# Questions at a nanobody interface with a DUF1566 protein

The surface this nanobody covers is built around β-strands, with a helix to one side and loops at the margins. It offers hydrophobic patches, acidic side chains and exposed backbone, and it belongs to a DUF1566 domain-containing protein from Pseudomonadota.

Target sequence: MKKSIYGLLITTLLLSNSVVAECRYQHSEQASEKRFTINEGQIFDAKTNLTWQRCSLGTHWSSAESCTGKVEYLSLREAKERAALFSDGWRLPNIEELFSLLDMDCTKPSINTKYFPDLVESVEGSPYWSSTEVSDLPILFYFIDFWNGNADGHTEGFHLAVRLVKSS

Starting nanobody: QVQLVETGGGLVQPGGSLRLSCTASGFTYNQNLMTWYRQAPGKQRELVAVITYSNGFTNYTDSVRGRFTISRDNTKNMVYLQMNSLKPEDTAVYYCNVGFSKSWGQGTQVTVSS

Predicted starting complex, target first:
Amino acid sequence: MKKSIYGLLITTLLLSNSVVAECRYQHSEQASEKRFTINEGQIFDAKTNLTWQRCSLGTHWSSAESCTGKVEYLSLREAKERAALFSDGWRLPNIEELFSLLDMDCTKPSINTKYFPDLVESVEGSPYWSSTEVSDLPILFYFIDFWNGNADGHTEGFHLAVRLVKSS
Amino acid sequence: QVQLVETGGGLVQPGGSLRLSCTASGFTYNQNLMTWYRQAPGKQRELVAVITYSNGFTNYTDSVRGRFTISRDNTKNMVYLQMNSLKPEDTAVYYCNVGFSKSWGQGTQVTVSS
């Protein structure tokens, strides 16, 4: 009888000590609620006056309040063509818009997953296209790796994830 | 804020070499692509070289390809520009930059004069 009680206590203690890398602002729900307005599969960001798709291309917001399907990894050309199929002002973000979603107070991922719950870790992090060219030097476009929290560049033929945005 | 400090410039003869260094601070610097730009007096700032963070891909403007080499040391938060076979037309102030930042350091003067 006494061993069963110790077993439960050990189990409880092990669960309470499980820590994953987290945000410095993990208790700042009030700040997030002032910034982000959830509307089903869309997020309005009051900081930037932008509206975002909650689900990356290849997935869609479901009645289970999650993104269902499989994230598509697209060349920049394919991403632009896919975005052009959306009405209502949806487009690829530029680098500054995409960077505005990065939460530098968080790690792995560096984004608020309550509002953007579809991040998938891969060997290459979680890289997302922007429409912004790095320079006049050939053929690099900015992307954000939302897993590691960096802004980097790739050639337009590489296959990355896409999150659409519109001006509100 | 990102802080950028360029060093290693100087006066050299044509055909000489210089190694520029960029020290940066800030969380986003050591995880972003890095660039070198240059600006001659009265000219627009032009891109010289780029190095990515995640896979170390490099590229160069045509006028320096084969003569300049960009590299980075992520453990020291450093980026370098090795400049060989220098020409008078390489005379400029050289600046590094991080990601898409619009913040600039003081730059470092490179003067190539016979």

All structures and binding effects here are computed; none is measured. Numbering runs sequentially along each chain, without an antibody scheme. Each mutant is made from, and compared with, the best design so far, called the working design.

## 1. p.Tyr53Asn and p.Ser54Glu

Would you expect p.Tyr53Asn with p.Ser54Glu to push affinity up or down?

Result: Down, and steeply, in the prediction. Both original CDR2 residues hydrogen-bond to target Asp152 through their backbones, and Ser54 also uses its hydroxyl. The mutant cannot be placed reliably on the target. A glutamate beside Asp152 may be repelled, though losing the tyrosine could matter too. Neither change is kept.

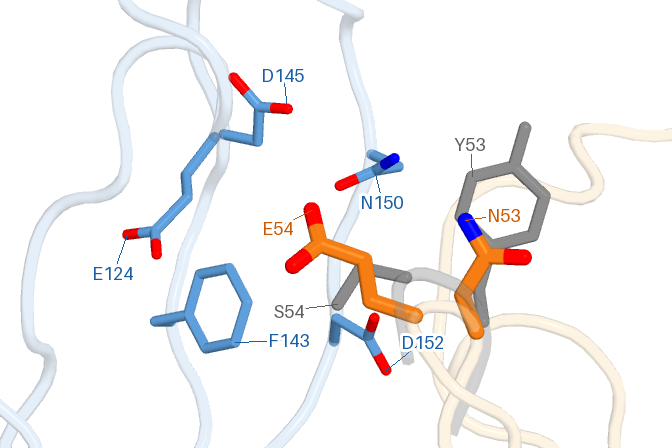
Changes p.Tyr53Asn and p.Ser54Glu are overlaid on the earlier pose, with old side chains gray, new ones orange, and target residues, including Glu124 and Asp152, blue. Dashes in these pictures mark polar contacts in a single prediction; the discussion ignores those that don't recur across predictions.

## 2. p.Leu33Asn and p.Phe100Arg

Is there any binding benefit from p.Leu33Asn with p.Phe100Arg?

Result: None. The pair is a severe predicted liability. Leu33 in CDR1 rests against target Val134, Tyr142 and Asp152, while Phe100 in CDR3 nestles among target Ile95, Glu96, Phe99, Tyr142 and Ala151. No dependable binding arrangement emerges for the mutant, plausibly because polar groups are costly to bury against these largely hydrophobic surfaces.

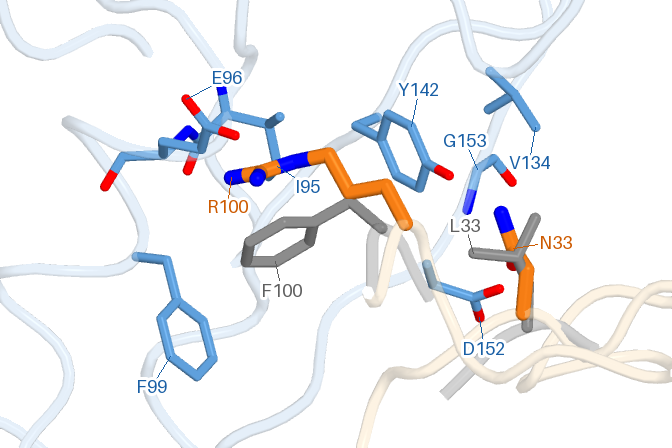
Changes p.Leu33Asn and p.Phe100Arg are overlaid on the earlier pose near target Ile95, Phe99, Val134 and Tyr142.

## 3. p.Thr52Tyr

Does the nanobody bind the target better with p.Thr52Tyr?

Result: No, it is predicted to bind far worse. Thr52 in CDR2 lies against target Gly153. Glycine has no side chain, so a partner can approach closely, probably leaving little room for a tyrosine ring. The mutant's position on the target is uncertain, and threonine stays.

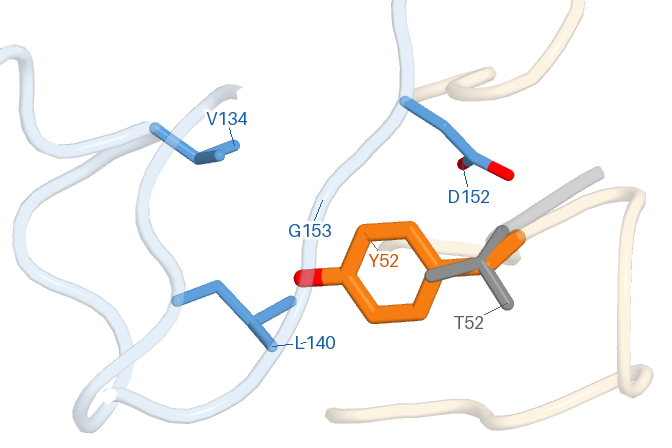
The p.Thr52Tyr change is superimposed on the earlier pose beside target Leu140 and Gly153.

## 4. p.Thr52His

Which way do you think p.Thr52His moves affinity?

Result: Sharply down, as computed. Histidine is smaller and more polar than tyrosine, yet this mutant also lacks a convincing fit. With different rings each failing alone, we can infer that the space over target Gly153 suits a compact side chain.

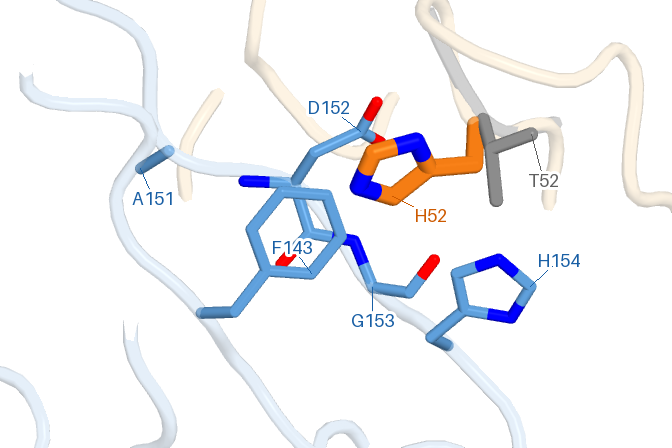
The p.Thr52His change is superimposed on the earlier pose beside target Asp152, Gly153 and His154.

## 5. p.Ser54His and p.Asn55Leu

Does binding gain anything from p.Ser54His with p.Asn55Leu?

Result: Nothing; the predicted cost is large. In the working design, the Ser54 side chain hydrogen-bonds to target Asp152, and that of Asn55 to target His154. Leucine's side chain cannot hydrogen-bond, and histidine has a different reach from serine. Either might disturb CDR2, but the modelled complex is too uncertain to say.

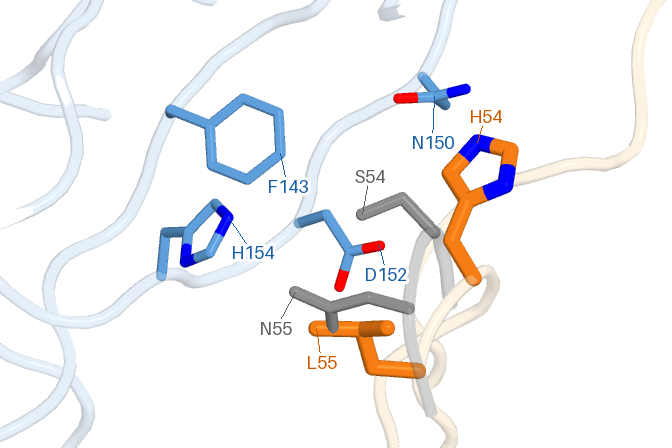
Changes p.Ser54His and p.Asn55Leu appear with target Phe143, Asp152 and His154.

## 6. p.Leu33Arg and p.Phe57His

Is binding tighter with p.Leu33Arg and p.Phe57His?

Result: No, it is expected to be much weaker. Arginine brings charge to where Leu33 meets target Val134 and Tyr142, and histidine makes the CDR2 ring that touches target Leu140 more polar. Poorer hydrophobic packing is a reasonable guess, since the new contacts cannot be established. The starting nanobody remains the working design.

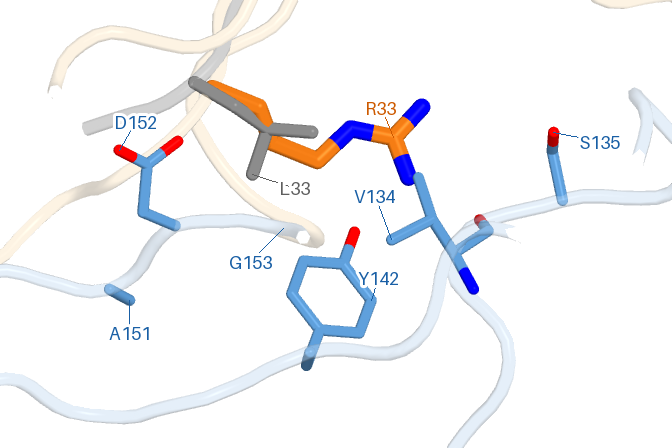
The p.Leu33Arg change is laid onto the earlier pose near target Val134, Tyr142 and Asp152.

## 7. p.Asn32Ser and p.Phe100Ile

What is your view: do p.Asn32Ser and p.Phe100Ile raise affinity or lower it?

Result: Neither, it seems from the prediction. Ser32 in CDR1 preserves asparagine's hydrogen bond to the backbone of target Ala151, though not its packing there. Ile100 still meets target Ile95, Phe99 and Tyr142 but gives up Glu96 and Ala151. Meanwhile, the backbone of binder Leu33 gains a hydrogen bond to target Asp152. These effects may cancel, and the changes are not carried forward.

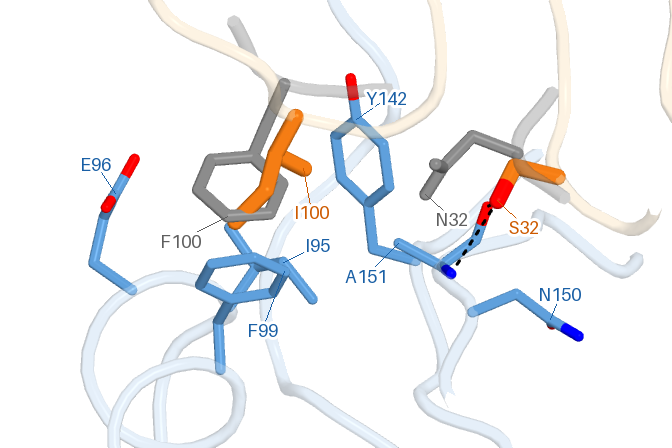
Changes p.Asn32Ser and p.Phe100Ile appear with target Ile95, Phe99, Tyr142 and Ala151.

## 8. p.Tyr53Glu and p.Gly99Leu

Any advantage in p.Tyr53Glu with p.Gly99Leu?

Result: None; predicted binding suffers badly. The backbone of binder Tyr53 bonds to target Asp152, and that of Gly99 in CDR3 to target Tyr142. The mutant has no trustworthy placement. Glutamate may be repelled by the aspartate, leucine may crowd the target's tyrosine, or both may happen.

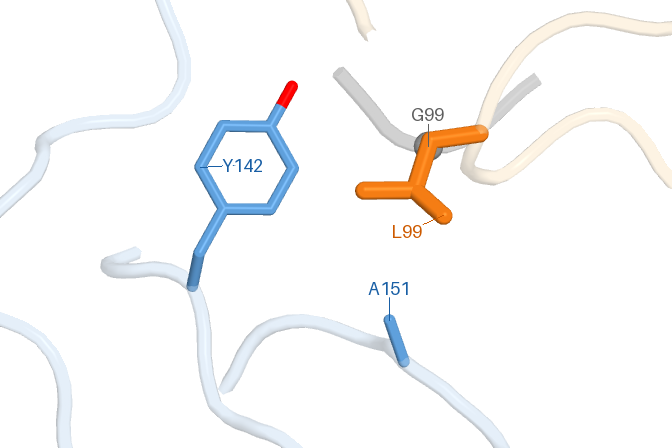
The p.Gly99Leu change is shown beside target Tyr142 and Ala151.

## 9. p.Asn32Trp and p.Asn55Asp

Does the nanobody hold the target better with p.Asn32Trp and p.Asn55Asp?

Result: Yes, better, by prediction. Trp32 gives up the hydrogen bond to the backbone of target Ala151, but still lies against that residue and now reaches target Phe99 on the helix. Asp55 only grazes target His154, where asparagine makes a hydrogen bond. The added aromatic packing is a tempting explanation, although neither change is tested alone. Both enter the working design.

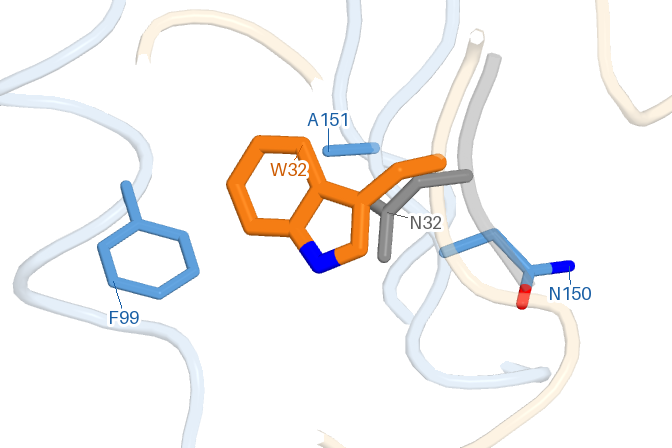
The p.Asn32Trp change is shown with target Phe99, Asn150 and Ala151.

## 10. p.Phe100Asp

Would you say p.Phe100Asp sends affinity up or down?

Result: Far down, as modelled. Binder Phe100 contacts target Ile95, Glu96, Phe99 and Tyr142. Aspartate removes the ring and puts a negative charge near that glutamate. Lost packing and repulsion could together explain why this mutant finds no clear seat on the target.

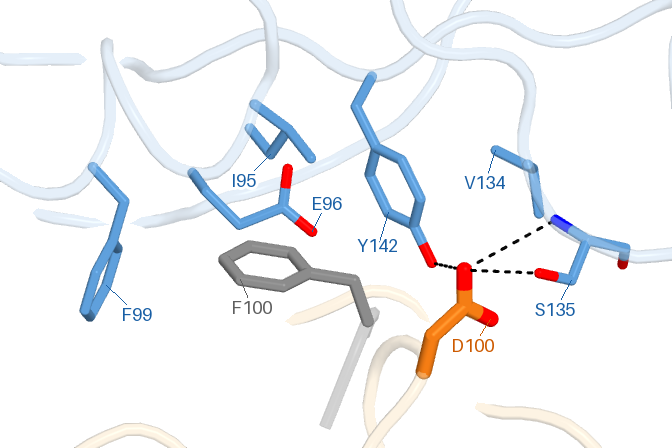
The p.Phe100Asp change appears among target Ile95, Glu96, Phe99 and Tyr142.

## 11. p.Asn30Ala and p.Ser54Pro

Does binding profit from p.Asn30Ala with p.Ser54Pro?

Result: No, the pair carries a heavy predicted penalty. Asn30 in CDR1 has no persistent contact with the target, whereas binder Ser54 engages target Asp152 through both backbone and side chain. Proline lacks the hydroxyl and the amide hydrogen, and it restricts loop shape. That makes it the likelier culprit, but the changes come together and the mutant's orientation is unresolved.

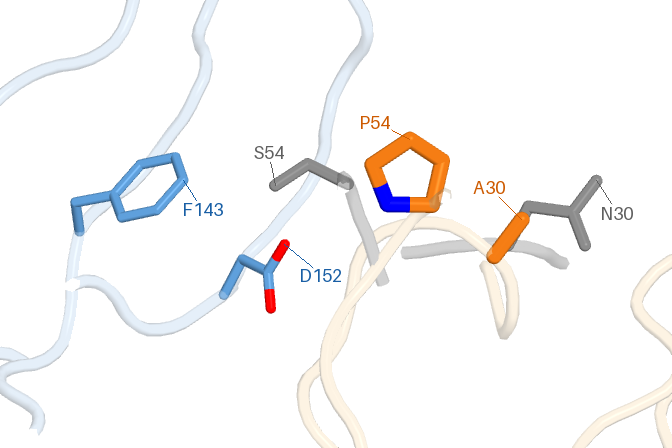
Changes p.Asn30Ala and p.Ser54Pro are overlaid on the earlier pose with target Phe143 and Asp152.

## 12. p.Gln31Ser and p.Gly99Phe

Is the target bound better with p.Gln31Ser and p.Gly99Phe?

Result: No, worse, according to the computation. Ser31 in CDR1 hydrogen-bonds to target Asn150, which glutamine leans against. The binder's new phenylalanine touches target Ile95, Phe99, Tyr142 and Ala151, and binder Lys102 gains a salt bridge to target Glu96. However, target Tyr142 loses both its hydrogen bond to the binder backbone at 99 and its contact with binder Phe100. The new ring may be competing with its neighbour for the same patch.

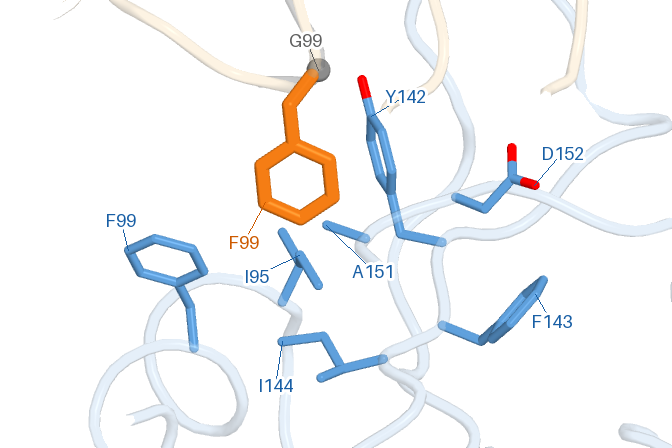
The binder's p.Gly99Phe change appears with target Ile95, Phe99, Tyr142 and Ala151.

## 13. p.Phe100Leu

In which direction would you guess p.Phe100Leu takes affinity?

Result: Down, by a wide predicted margin. Leucine keeps contact with target Ile95, Phe99 and Tyr142 and loses Glu96. Perhaps a flat ring fits these aromatic neighbours better. Yet isoleucine touches the same residues in mutant 7 without a net penalty, there alongside binder Ser32 instead of Trp32. The contacts alone do not explain so large a drop.

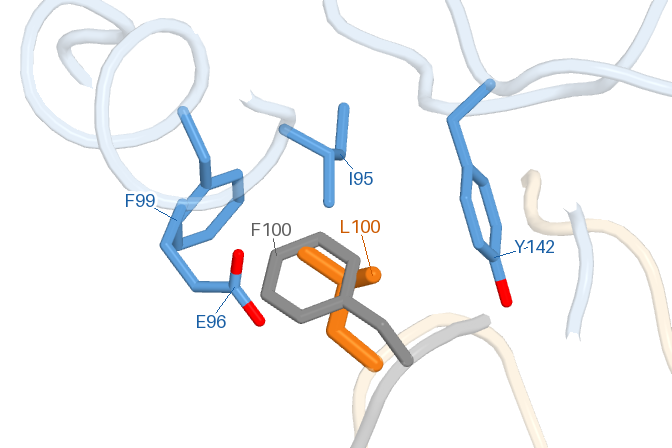
The p.Phe100Leu change is shown among target Ile95, Glu96, Phe99 and Tyr142.

## 14. p.Ser54Arg

Any binding benefit from p.Ser54Arg?

Result: Yes, a predicted benefit. Serine's side-chain bond to target Asp152 goes, but the backbone bond survives. Arginine stretches to target Glu124, forming a salt bridge and a hydrogen bond to its backbone, and lies against both it and target Phe158. Elsewhere, binder Lys102 pairs with target Glu96, while binder Phe57 loses touch with target Ile139. A long, positive side chain appears to suit this acidic area, and Arg54 joins the working design.

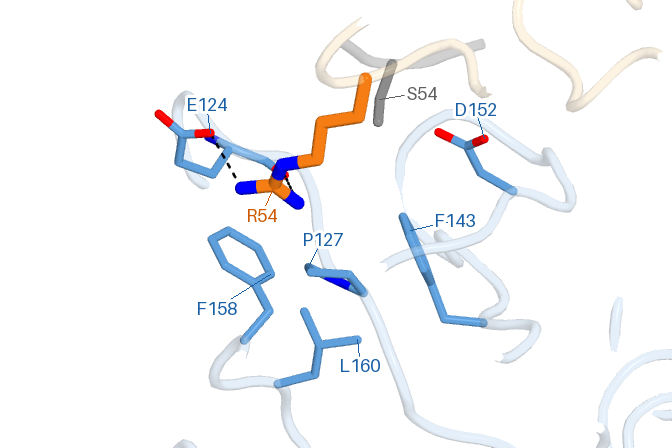
The p.Ser54Arg change is shown with target Glu124, Phe143, Asp152 and Phe158.

## 15. p.Gln31Arg and p.Gly99Ala

Does the nanobody bind better with p.Gln31Arg and p.Gly99Ala?

Result: Yes, better binding is expected. Arg31 loses glutamine's hydrogen bond to target Asn150 but still rests on it and extends to target Asn148. Ala99 keeps the backbone hydrogen bond to target Tyr142 that phenylalanine forfeits. Broader contact or a less flexible CDR3 might account for the gain; we cannot separate them. Both changes are kept.

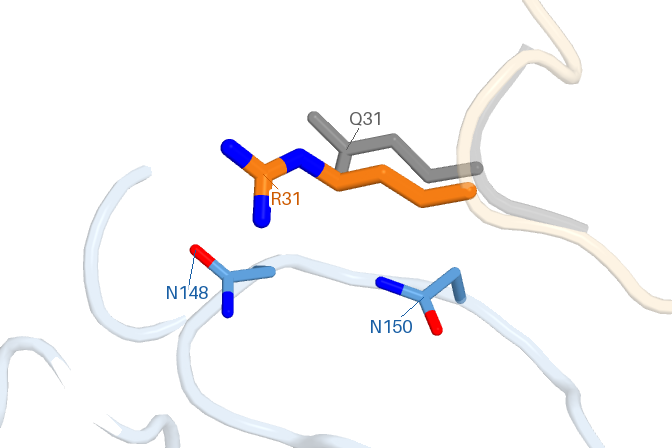
The p.Gln31Arg change appears beside target Asn148 and Asn150.

## 16. p.Trp32Met and p.Ala99Asp

Do you see affinity rising or falling with p.Trp32Met and p.Ala99Asp?

Result: Falling a long way, in the prediction. Met32 retains target Phe99 and Ala151 and trades Asn150 for Met104. Asp99 replaces the backbone bond to target Tyr142 with side-chain bonds to target Ser135 and Tyr142. The nanobody shifts: its Val50 picks up target Leu137, but its Arg31 leaves target Asn148 and Asn150, and its framework Tyr37 loses a hydrogen bond to target Ser135. The new bonds apparently do not repay the disturbed fit.

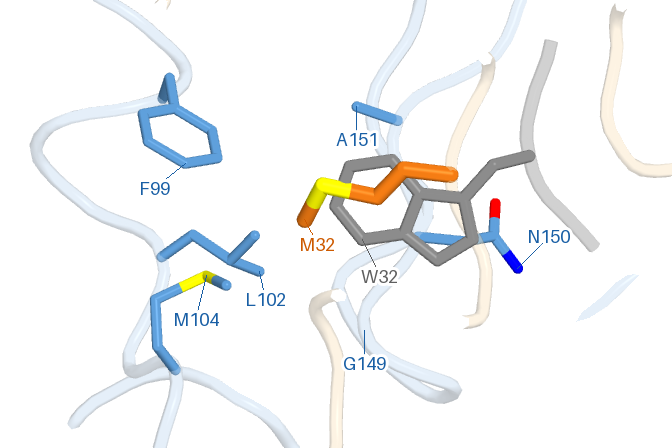
The p.Trp32Met change is shown with target Phe99, Met104, Asn150 and Ala151.

## 17. p.Arg31Asn and p.Trp32Thr

Is anything gained from p.Arg31Asn with p.Trp32Thr?

Result: No, they are a major computed liability. The Asn31 backbone hydrogen-bonds to target Asn150, Thr32 bonds to the backbone of target Ala151, and binder Val50 gains contact with target Leu137. Gone is the packing of the larger side chains across target Phe99, Asn148, Asn150 and Ala151. Hydrogen bonds, which must compete with water, seem a poor exchange for that coverage. The working design stands.

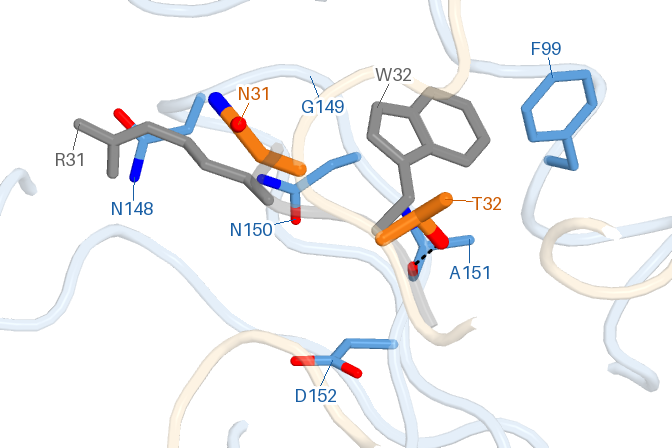
Changes p.Arg31Asn and p.Trp32Thr appear with target Phe99, Asn148, Asn150 and Ala151.

## What this target asks of a binder

The best design carries p.Gln31Arg, p.Asn32Trp, p.Ser54Arg, p.Asn55Asp and p.Gly99Ala. It is predicted to bind far better than the start, with a confidently modelled interface.

Final sequence: QVQLVETGGGLVQPGGSLRLSCTASGFTYNRWLMTWYRQAPGKQRELVAVITYRDGFTNYTDSVRGRFTISRDNTKNMVYLQMNSLKPEDTAVYYCNVAFSKSWGQGTQVTVSS

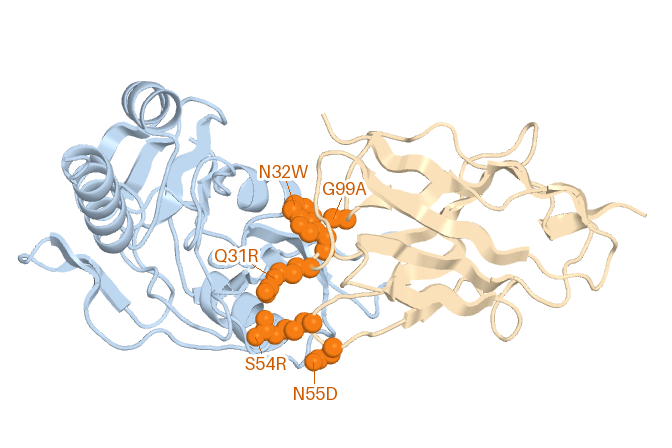
The whole final complex shows the target in pale blue, the binder in pale orange, and side chains that differ from the start as orange spheres.

The predictions favor a hydrophobic centre, with binder Trp32, Leu33 and Phe100 covering target Ile95, Phe99, Val134 and Tyr142, and binder Arg31 extending the coverage to target Asn148. Backbone hydrogen bonds from binder positions 33, 53, 54 and 99 tie the loops to target Ala151, Asp152 and Tyr142.

In CDR2, they favor compact threonine at 52 and arginine at 54, the only improvement traced to a single change. In the final model, Arg54 bonds to the backbone of target Glu124 and lies against target Phe143 and Phe158 without the salt bridge, so reach may matter as much as charge. Binder Asp55 hydrogen-bonds to target His154 in that model.

The clearest things to avoid in the binder are rings at 52 and aspartate or leucine at 100. With less certainty, because the changes come in pairs, the predictions also disfavor polar residues at 33, glutamate, histidine or proline at 54, and anything larger than alanine at 99.